Student: A phenylalanine sits amid acidic side chains and small nonpolar patches at this site on a carrier domain-containing protein from Legionellales. The binder is a nanobody, numbered sequentially along its chain.

Target: MDTLTRLKTMLSQEFGIEISQIDSQSTIQGNLNLDSVDVISLVASIEIKFNISLNEEDLLPIETLQQLADLIDERTKHG

Starting nanobody: QVQLQESGGGLVQAGGSLRLSCAASGSTSNIKRMGWYRQAPGKEREFVATIFRLGRTVYADSVKGRFTISRDNAKNTVYLQMNSLKPEDTAVYYCAVKLAPVPGSTGPTGYWGQGTQVTVSS

Backbone model:
């Protein structure tokens, strides 16, 4: 299962967002309506699910879900 | 529509404890998290603590180790246990719910309670 698909499932389970509302170009703060408090939880879930190190500062340049998936893929390669 | 009912505020001496409660009723199926904010006179409302659908909790740094948020899933009720209270914790505490987005919705993204006063005397 690819990273984007795993992210969509996690967002639906954790935040209650319908999977049909989530695509690769969804913006984290805009389309998904995730505020700074939500992002703390998202970062924690990503670290656990993907077994990588990540913090809220790493998400500052990230706008879309595809960009987040790409960051996760990069961190998975390098640990 | 979500209705929020807070209780448990009051006057307490520094070092003391209070427990706040907030019950949510109405259309609660799309709540992503419930929690507490507070507003001291002359200050902006600030985040205190929240609990997410799957039970993850997040706390403001100023309350970590002293406050504990919990939820009774069957009652859609959240609790804030406030220990080791300090005069700077004095504020109106607001229960808040935040909603997941709904397709085609123009409704609010969250709801606030009316607030409950917490006063911590030195």
């Amino acid at each position: 299962m690819d990273t984007l698909t795993r992210l969509k499932t996690m967002l639906s389970q954790e935040f209650g967002i319908e999977i049909s509302q989530i695509d690769s170009q969804s913006t984290i703060q805009g389309n998904l309506n995730l505020d700074s408090v939500d992002v703390i939880s998202l970062v924690a879930s990503i670290e656990i699910k993907f077994n990588i190190s990540l913090n809220e500062e790493d998400l500052l340049p990230i706008e879309t879900l595809q960009q987040l998936a790409d960051l996760i893929d990069e961190r998975t390669k390098h640990g | 529509q979500v209705q929020l009912q807070e209780s448990g505020g009051g006057l307490v001496q520094a070092g003391g404890s209070l427990r706040l409660s907030c019950a949510a009723s109405g259309s609660t199926s799309n709540i992503k998290r419930m929690g507490w904010y507070r507003q001291a006179p002359g200050k902006e409302r600030e985040f205190v603590a929240t609990i997410f659908r799957l039970g993850r909790t997040v706390y403001a740094d100023s309350v970590k180790g002293r406050f504990t948020i919990s939820r009774d899933n069957a009652k859609n009720t959240v609790y804030l246990q406030m220990n080791s209270l300090k005069p700077e914790d004095t504020a109106v505490y607001y229960c808040a719910v935040k909603l997941a987005p709904v397709p085609g919705s123009t409704g609010p993204t969250g709801y606030w309670g009316q607030g409950t006063q917490v006063t911590v005397s030195s």

Tutor: That phenylalanine is the target's F15. All structures and binding outcomes here are computed, not measured. Substitutions are always in the nanobody, the residues they contact belong to the target, and the parent is the best design so far.

Student: What about V58W with T109L? V58 in CDR2 rests on I40, and T109 in CDR3 grazes the target's N33.

Tutor: This mutant underperforms in silico. W58 spreads over I40, S41 and A44, and L109 meets N33, but the binder's P101 loses I17. The added bulk may shift the fit.

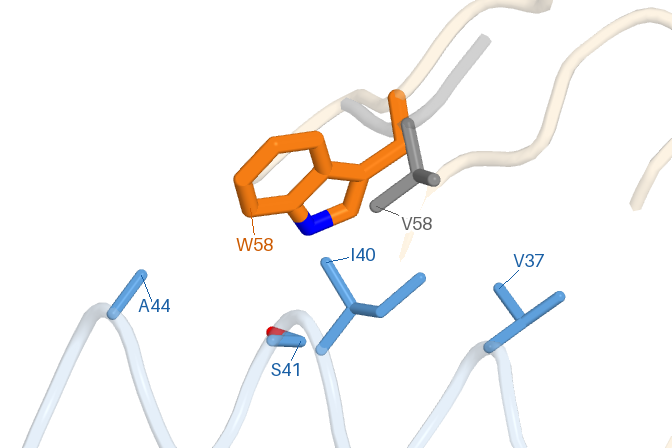
V58W near target I40, S41 and A44, with the old side chain gray, the new one orange and target residues blue. These views use one predicted model apiece and draw its polar contacts as dashes; only those that persist from model to model count as bonds in the text.

Student: And R33Y, L54N and A100M? R33 in CDR1 forms salt bridges with D35 and D38, L54 touches Q13 and E14, and A100 touches G16 and I17.

Tutor: It underperforms badly, with no reliable predicted pose. Losing the charge that faces two aspartates is one plausible cause.

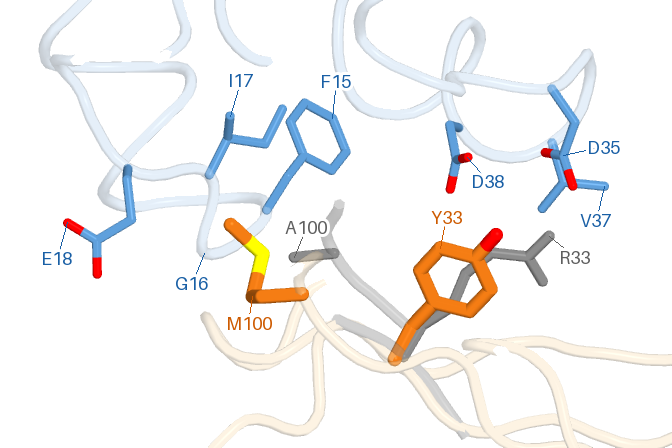
R33Y and A100M overlaid on the parent's pose, near target G16, I17, D35 and D38.

Student: What about R33D, R53Y and R56E? Besides R33's salt bridges, R53 lies on F15 and G16, while R56 pairs with E14 and hydrogen-bonds to S41 and S45.

Tutor: The mutant falls far behind in silico, and its placement is uncertain. Two acids replace arginines that paired with acids, so repulsion is likely.

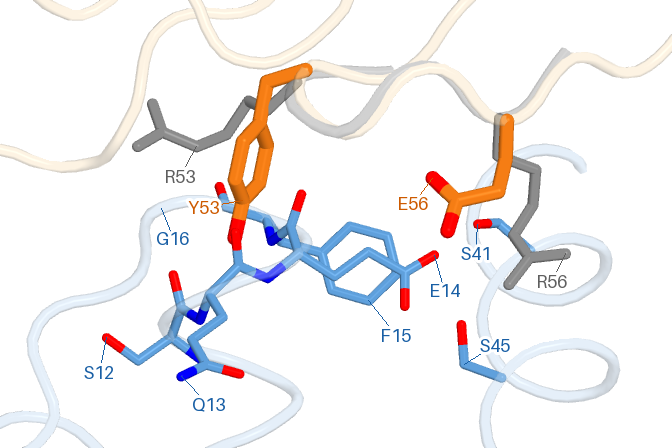
R56E and R53Y overlaid on the parent's pose, near target E14, F15 and S45.

Student: How do V58R, V102F and P103E fare? V58 touches I40, V102 has no lasting contact, and P103 touches Q21.

Tutor: They underperform by a wide margin. R58 keeps I40, F102 finds no steady partner, and E103 hydrogen-bonds to Q21. These contacts don't explain the drop.

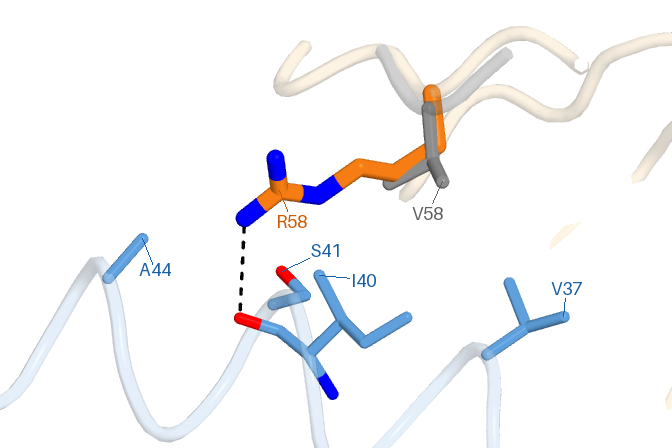
V58R near target V37 and I40.

Student: What of K32L with F52H? K32 lies against F15, pairs with D38 and bonds to the target's N33 backbone. F52 contacts F15, D38 and S41.

Tutor: That pair underperforms severely, leaving no dependable pose. Both residues flank F15, so changing them together may unsettle the center of the interface.

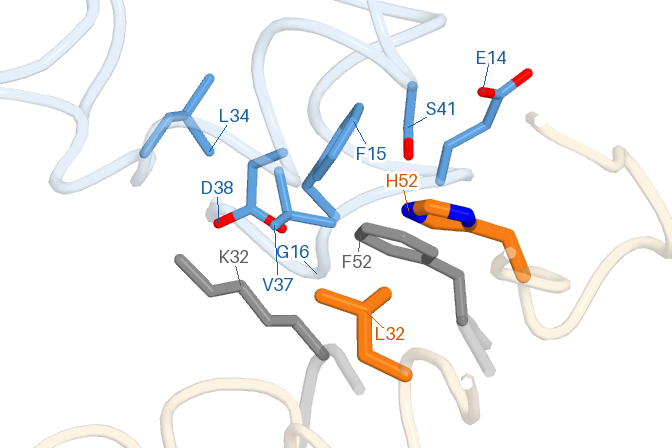
F52H and K32L near target F15 and D38.

Student: And V58P with P103D, at the I40 and Q21 contacts?

Tutor: The mutant underperforms, although both contacts survive. Proline may strain the strand, or the extra acid may suit this acidic target poorly.

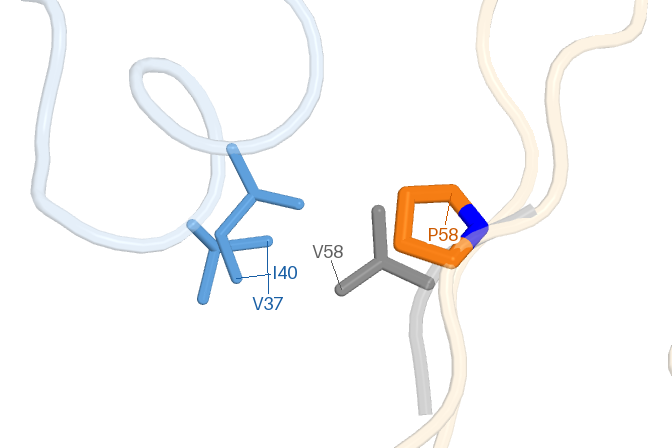
V58P near target V37 and I40.

Student: What about F52Y with P103L, at the ring beside F15 and D38 and the proline on Q21?

Tutor: This one outperforms in silico and becomes the parent. Y52 keeps the ring's contacts and adds hydrogen bonds to D38's side chain and backbone. L103 rests on Q21 and bonds to it through its own backbone, which has the NH that proline lacks. Either could account for the gain.

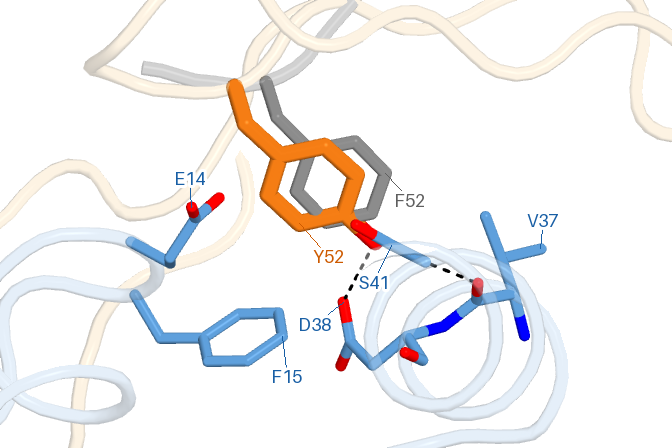
F52Y near target F15, D38 and S41.

Student: Then R33Y, Y52D and L54I? R33 and Y52 both engage D38, and L54 touches Q13.

Tutor: Here the mutant underperforms heavily, with no trustworthy pose. D38 would lose two partners and face another acid, which is probably unfavorable.

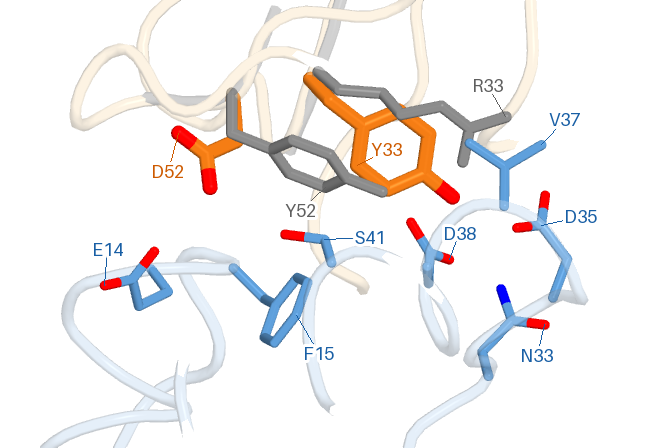
R33Y and Y52D overlaid on the parent's pose, near target F15, D35 and D38.

Student: What about K32M, T106D and T109N? K32 pairs with D38, T106 has no stable contact, and T109 brushes N33.

Tutor: It comes out about level, so the parent stays. M32 lies against F15, L34 and D38, and N109 hydrogen-bonds to N33. The binder's K98 gains a salt bridge with D35, perhaps offsetting the one lost.

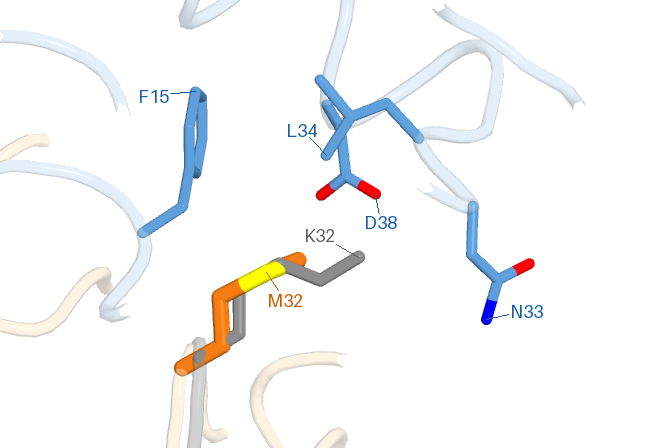
K32M near target F15, L34 and D38.

Student: And Y52R, A100L and V102R? Y52 contacts F15 and D38, A100 sits on G16 and I17, and V102 skims Q21.

Tutor: They underperform sharply, and no clear pose emerges. Positive charge may be no replacement for the ring, or leucine may crowd G16.

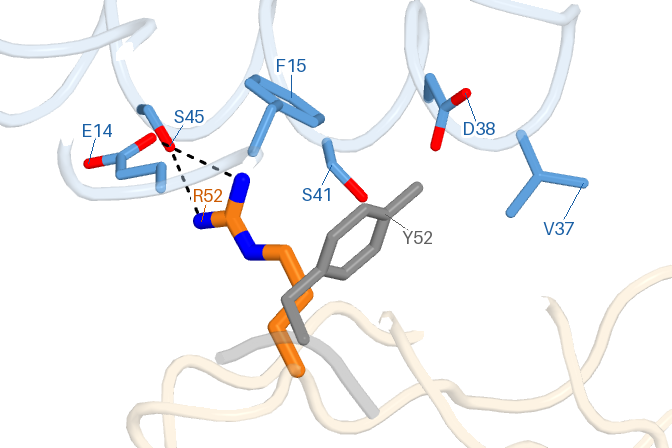
Y52R near target F15, D38 and S41.

Student: What about Y52K, L54P and R56Q, which alter the CDR2 contacts with F15 and D38, with Q13, and with E14?

Tutor: Again the mutant trails far behind in silico, without a settled pose. The ring and the E14 salt bridge go together, and proline may distort the loop.

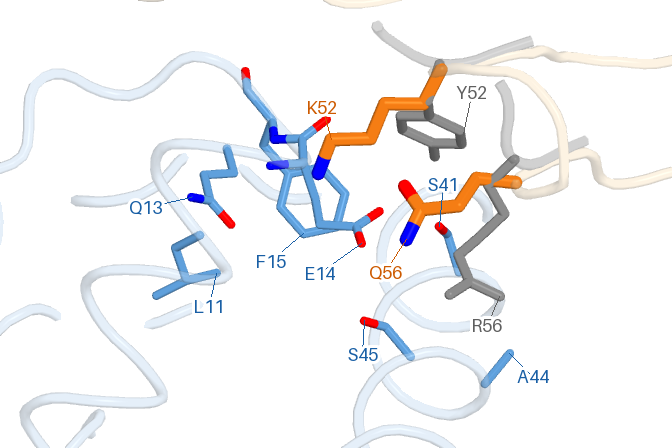
Y52K and R56Q overlaid on the parent's pose, near target E14, F15 and S41.

Student: How about K32R, V102I and G107P? K32 contacts F15, N33 and D38, V102 skims Q21, and G107 has no regular partner.

Tutor: These outperform the parent and are carried forward. R32 keeps the D38 salt bridge and hydrogen-bonds to the backbone of the target's F15, L32 and N33, plausibly because arginine offers more donors than lysine. The binder's K98 also pairs with D35 and D38. I102 and P107 make only glancing contact, though they could shape the loop.

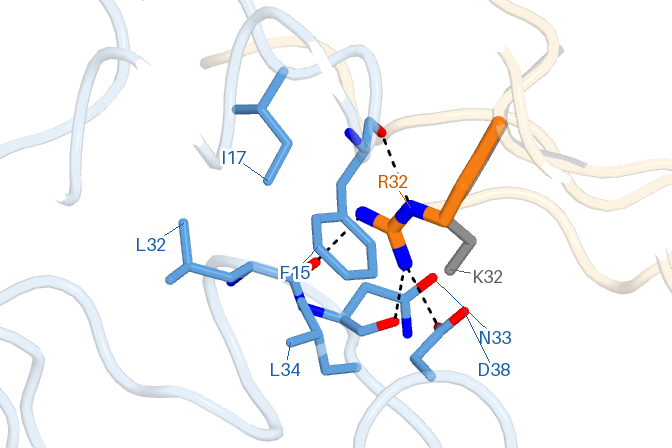
K32R near target F15, L32, N33 and D38.

Student: What about R32L with L103A? R32 holds that backbone network and D38, and L103 bonds to Q21.

Tutor: The mutant underperforms substantially. The binder's L32 keeps only F15, A103 touches Q21 without the bond, and the binder's Y52 loses its bonds to the target backbone. The two positions beside D38 may support each other.

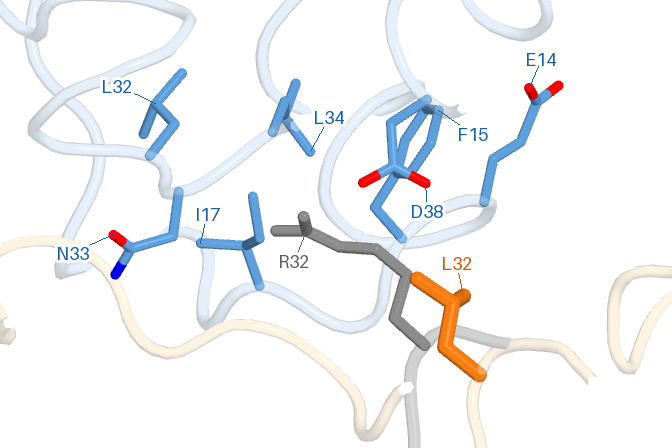
R32L near target F15, N33 and D38.

Student: And R32Y, T50M and R56Y? The arginines pair with D38 and E14 respectively, and T50 grazes V37.

Tutor: They underperform by a large margin. Y32 hydrogen-bonds to D38, M50 meets V37, and Y56 rests on S41 and A44. Both salt bridges vanish, and neutral contacts apparently cannot make up for them.

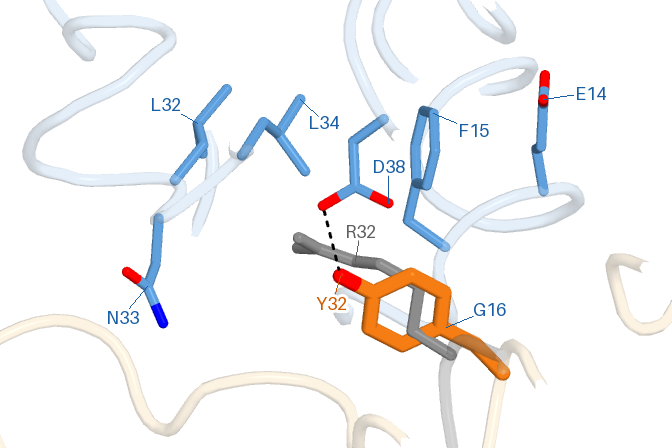
R32Y near target F15 and D38.

Student: What about R32I, Y52N and R56Y, changing two partners of D38 and one of E14?

Tutor: This mutant greatly underperforms too. I32 retains just F15, N52 shifts to E14, and Y56 touches E14 and S45 with no charge to pair. The lost grip on D38 probably contributes.

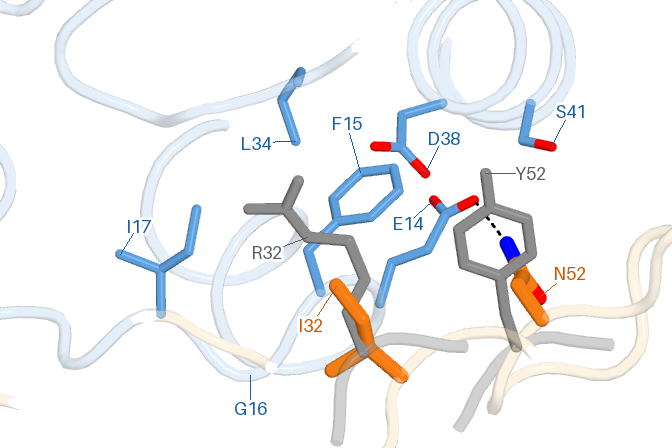
R32I and Y52N near target E14, F15 and D38.

Student: How do T50A, T106S and G110F fare? T50 brushes V37, and the other two have no steady contact.

Tutor: The mutant outperforms in silico and takes over as parent. A50 still only brushes V37, S106 stays free, F110 grazes D35, and the binder's R53 gains contact with E14. Such small differences leave the gain unexplained.

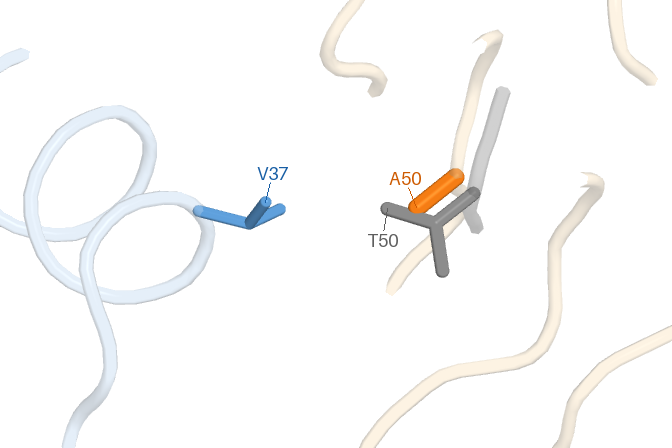
T50A near target V37.

Student: And R33N, K98I and L103Y? R33 and K98 each pair with D35 and D38, and L103 touches Q21.

Tutor: It underperforms drastically, with no credible pose. Removing both positive charges from the aspartate pair is the likeliest reason.

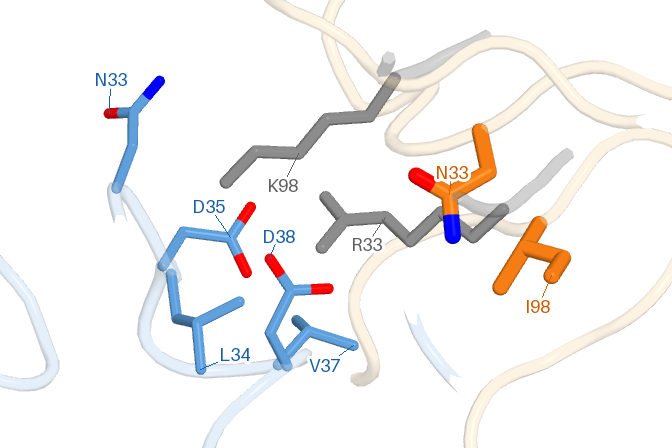
R33N and K98I near target D35, V37 and D38.

Student: What about R32L, Y52H and L103P? R32 and Y52 engage F15 and D38, and L103 rests on Q21.

Tutor: In silico, this underperforms by a long way. H52 hydrogen-bonds to D38 and S41, and P103 touches E18 and Q21. But the binder's L32 keeps only F15, and its R56 loses the E14 salt bridge, losses that probably outweigh the new contacts.

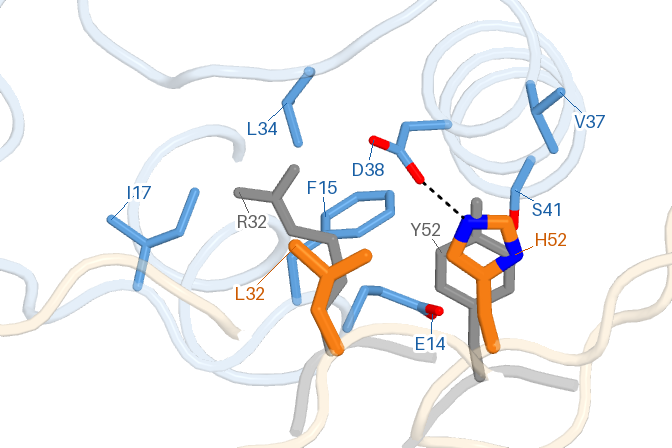
Y52H and R32L near target F15, D38 and S41.

Student: Which design is best overall?

Tutor: The one carrying K32R, T50A, F52Y, V102I, P103L, T106S, G107P and G110F. It far outperforms the start in silico, with a confidently predicted interface.

Final nanobody: QVQLQESGGGLVQAGGSLRLSCAASGSTSNIRRMGWYRQAPGKEREFVAAIYRLGRTVYADSVKGRFTISRDNAKNTVYLQMNSLKPEDTAVYYCAVKLAPILGSSPPTFYWGQGTQVTVSS

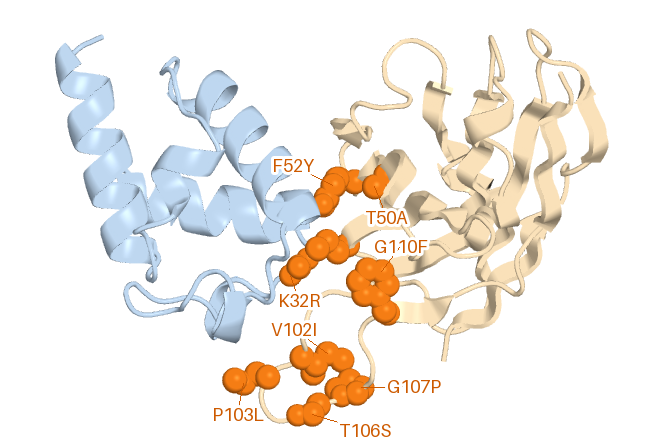
The whole final complex, with the target pale blue, the binder pale orange and side chains that differ from the start as orange spheres.

Student: So what does this target want from a binder?

Tutor: The predictions favor positive charge facing its acids: binder R32, R33 and K98 around D35 and D38, and R56 at E14. Position 32 seems best served by arginine, which also reaches the target backbone, though methionine is tolerated in one combination. At 52 they favor tyrosine, with its ring against F15 and its hydroxyl available to D38. Modest nonpolar side chains suit the edges: V58 on I40, A100 on G16 and L103 on Q21.

They disfavor acids facing the target's acids, removing the charge at 33 or 56, nonaromatic residues at 52, and bulk or proline at 58. Every substitution comes with others, so these are inferred patterns, and real binding remains unknown.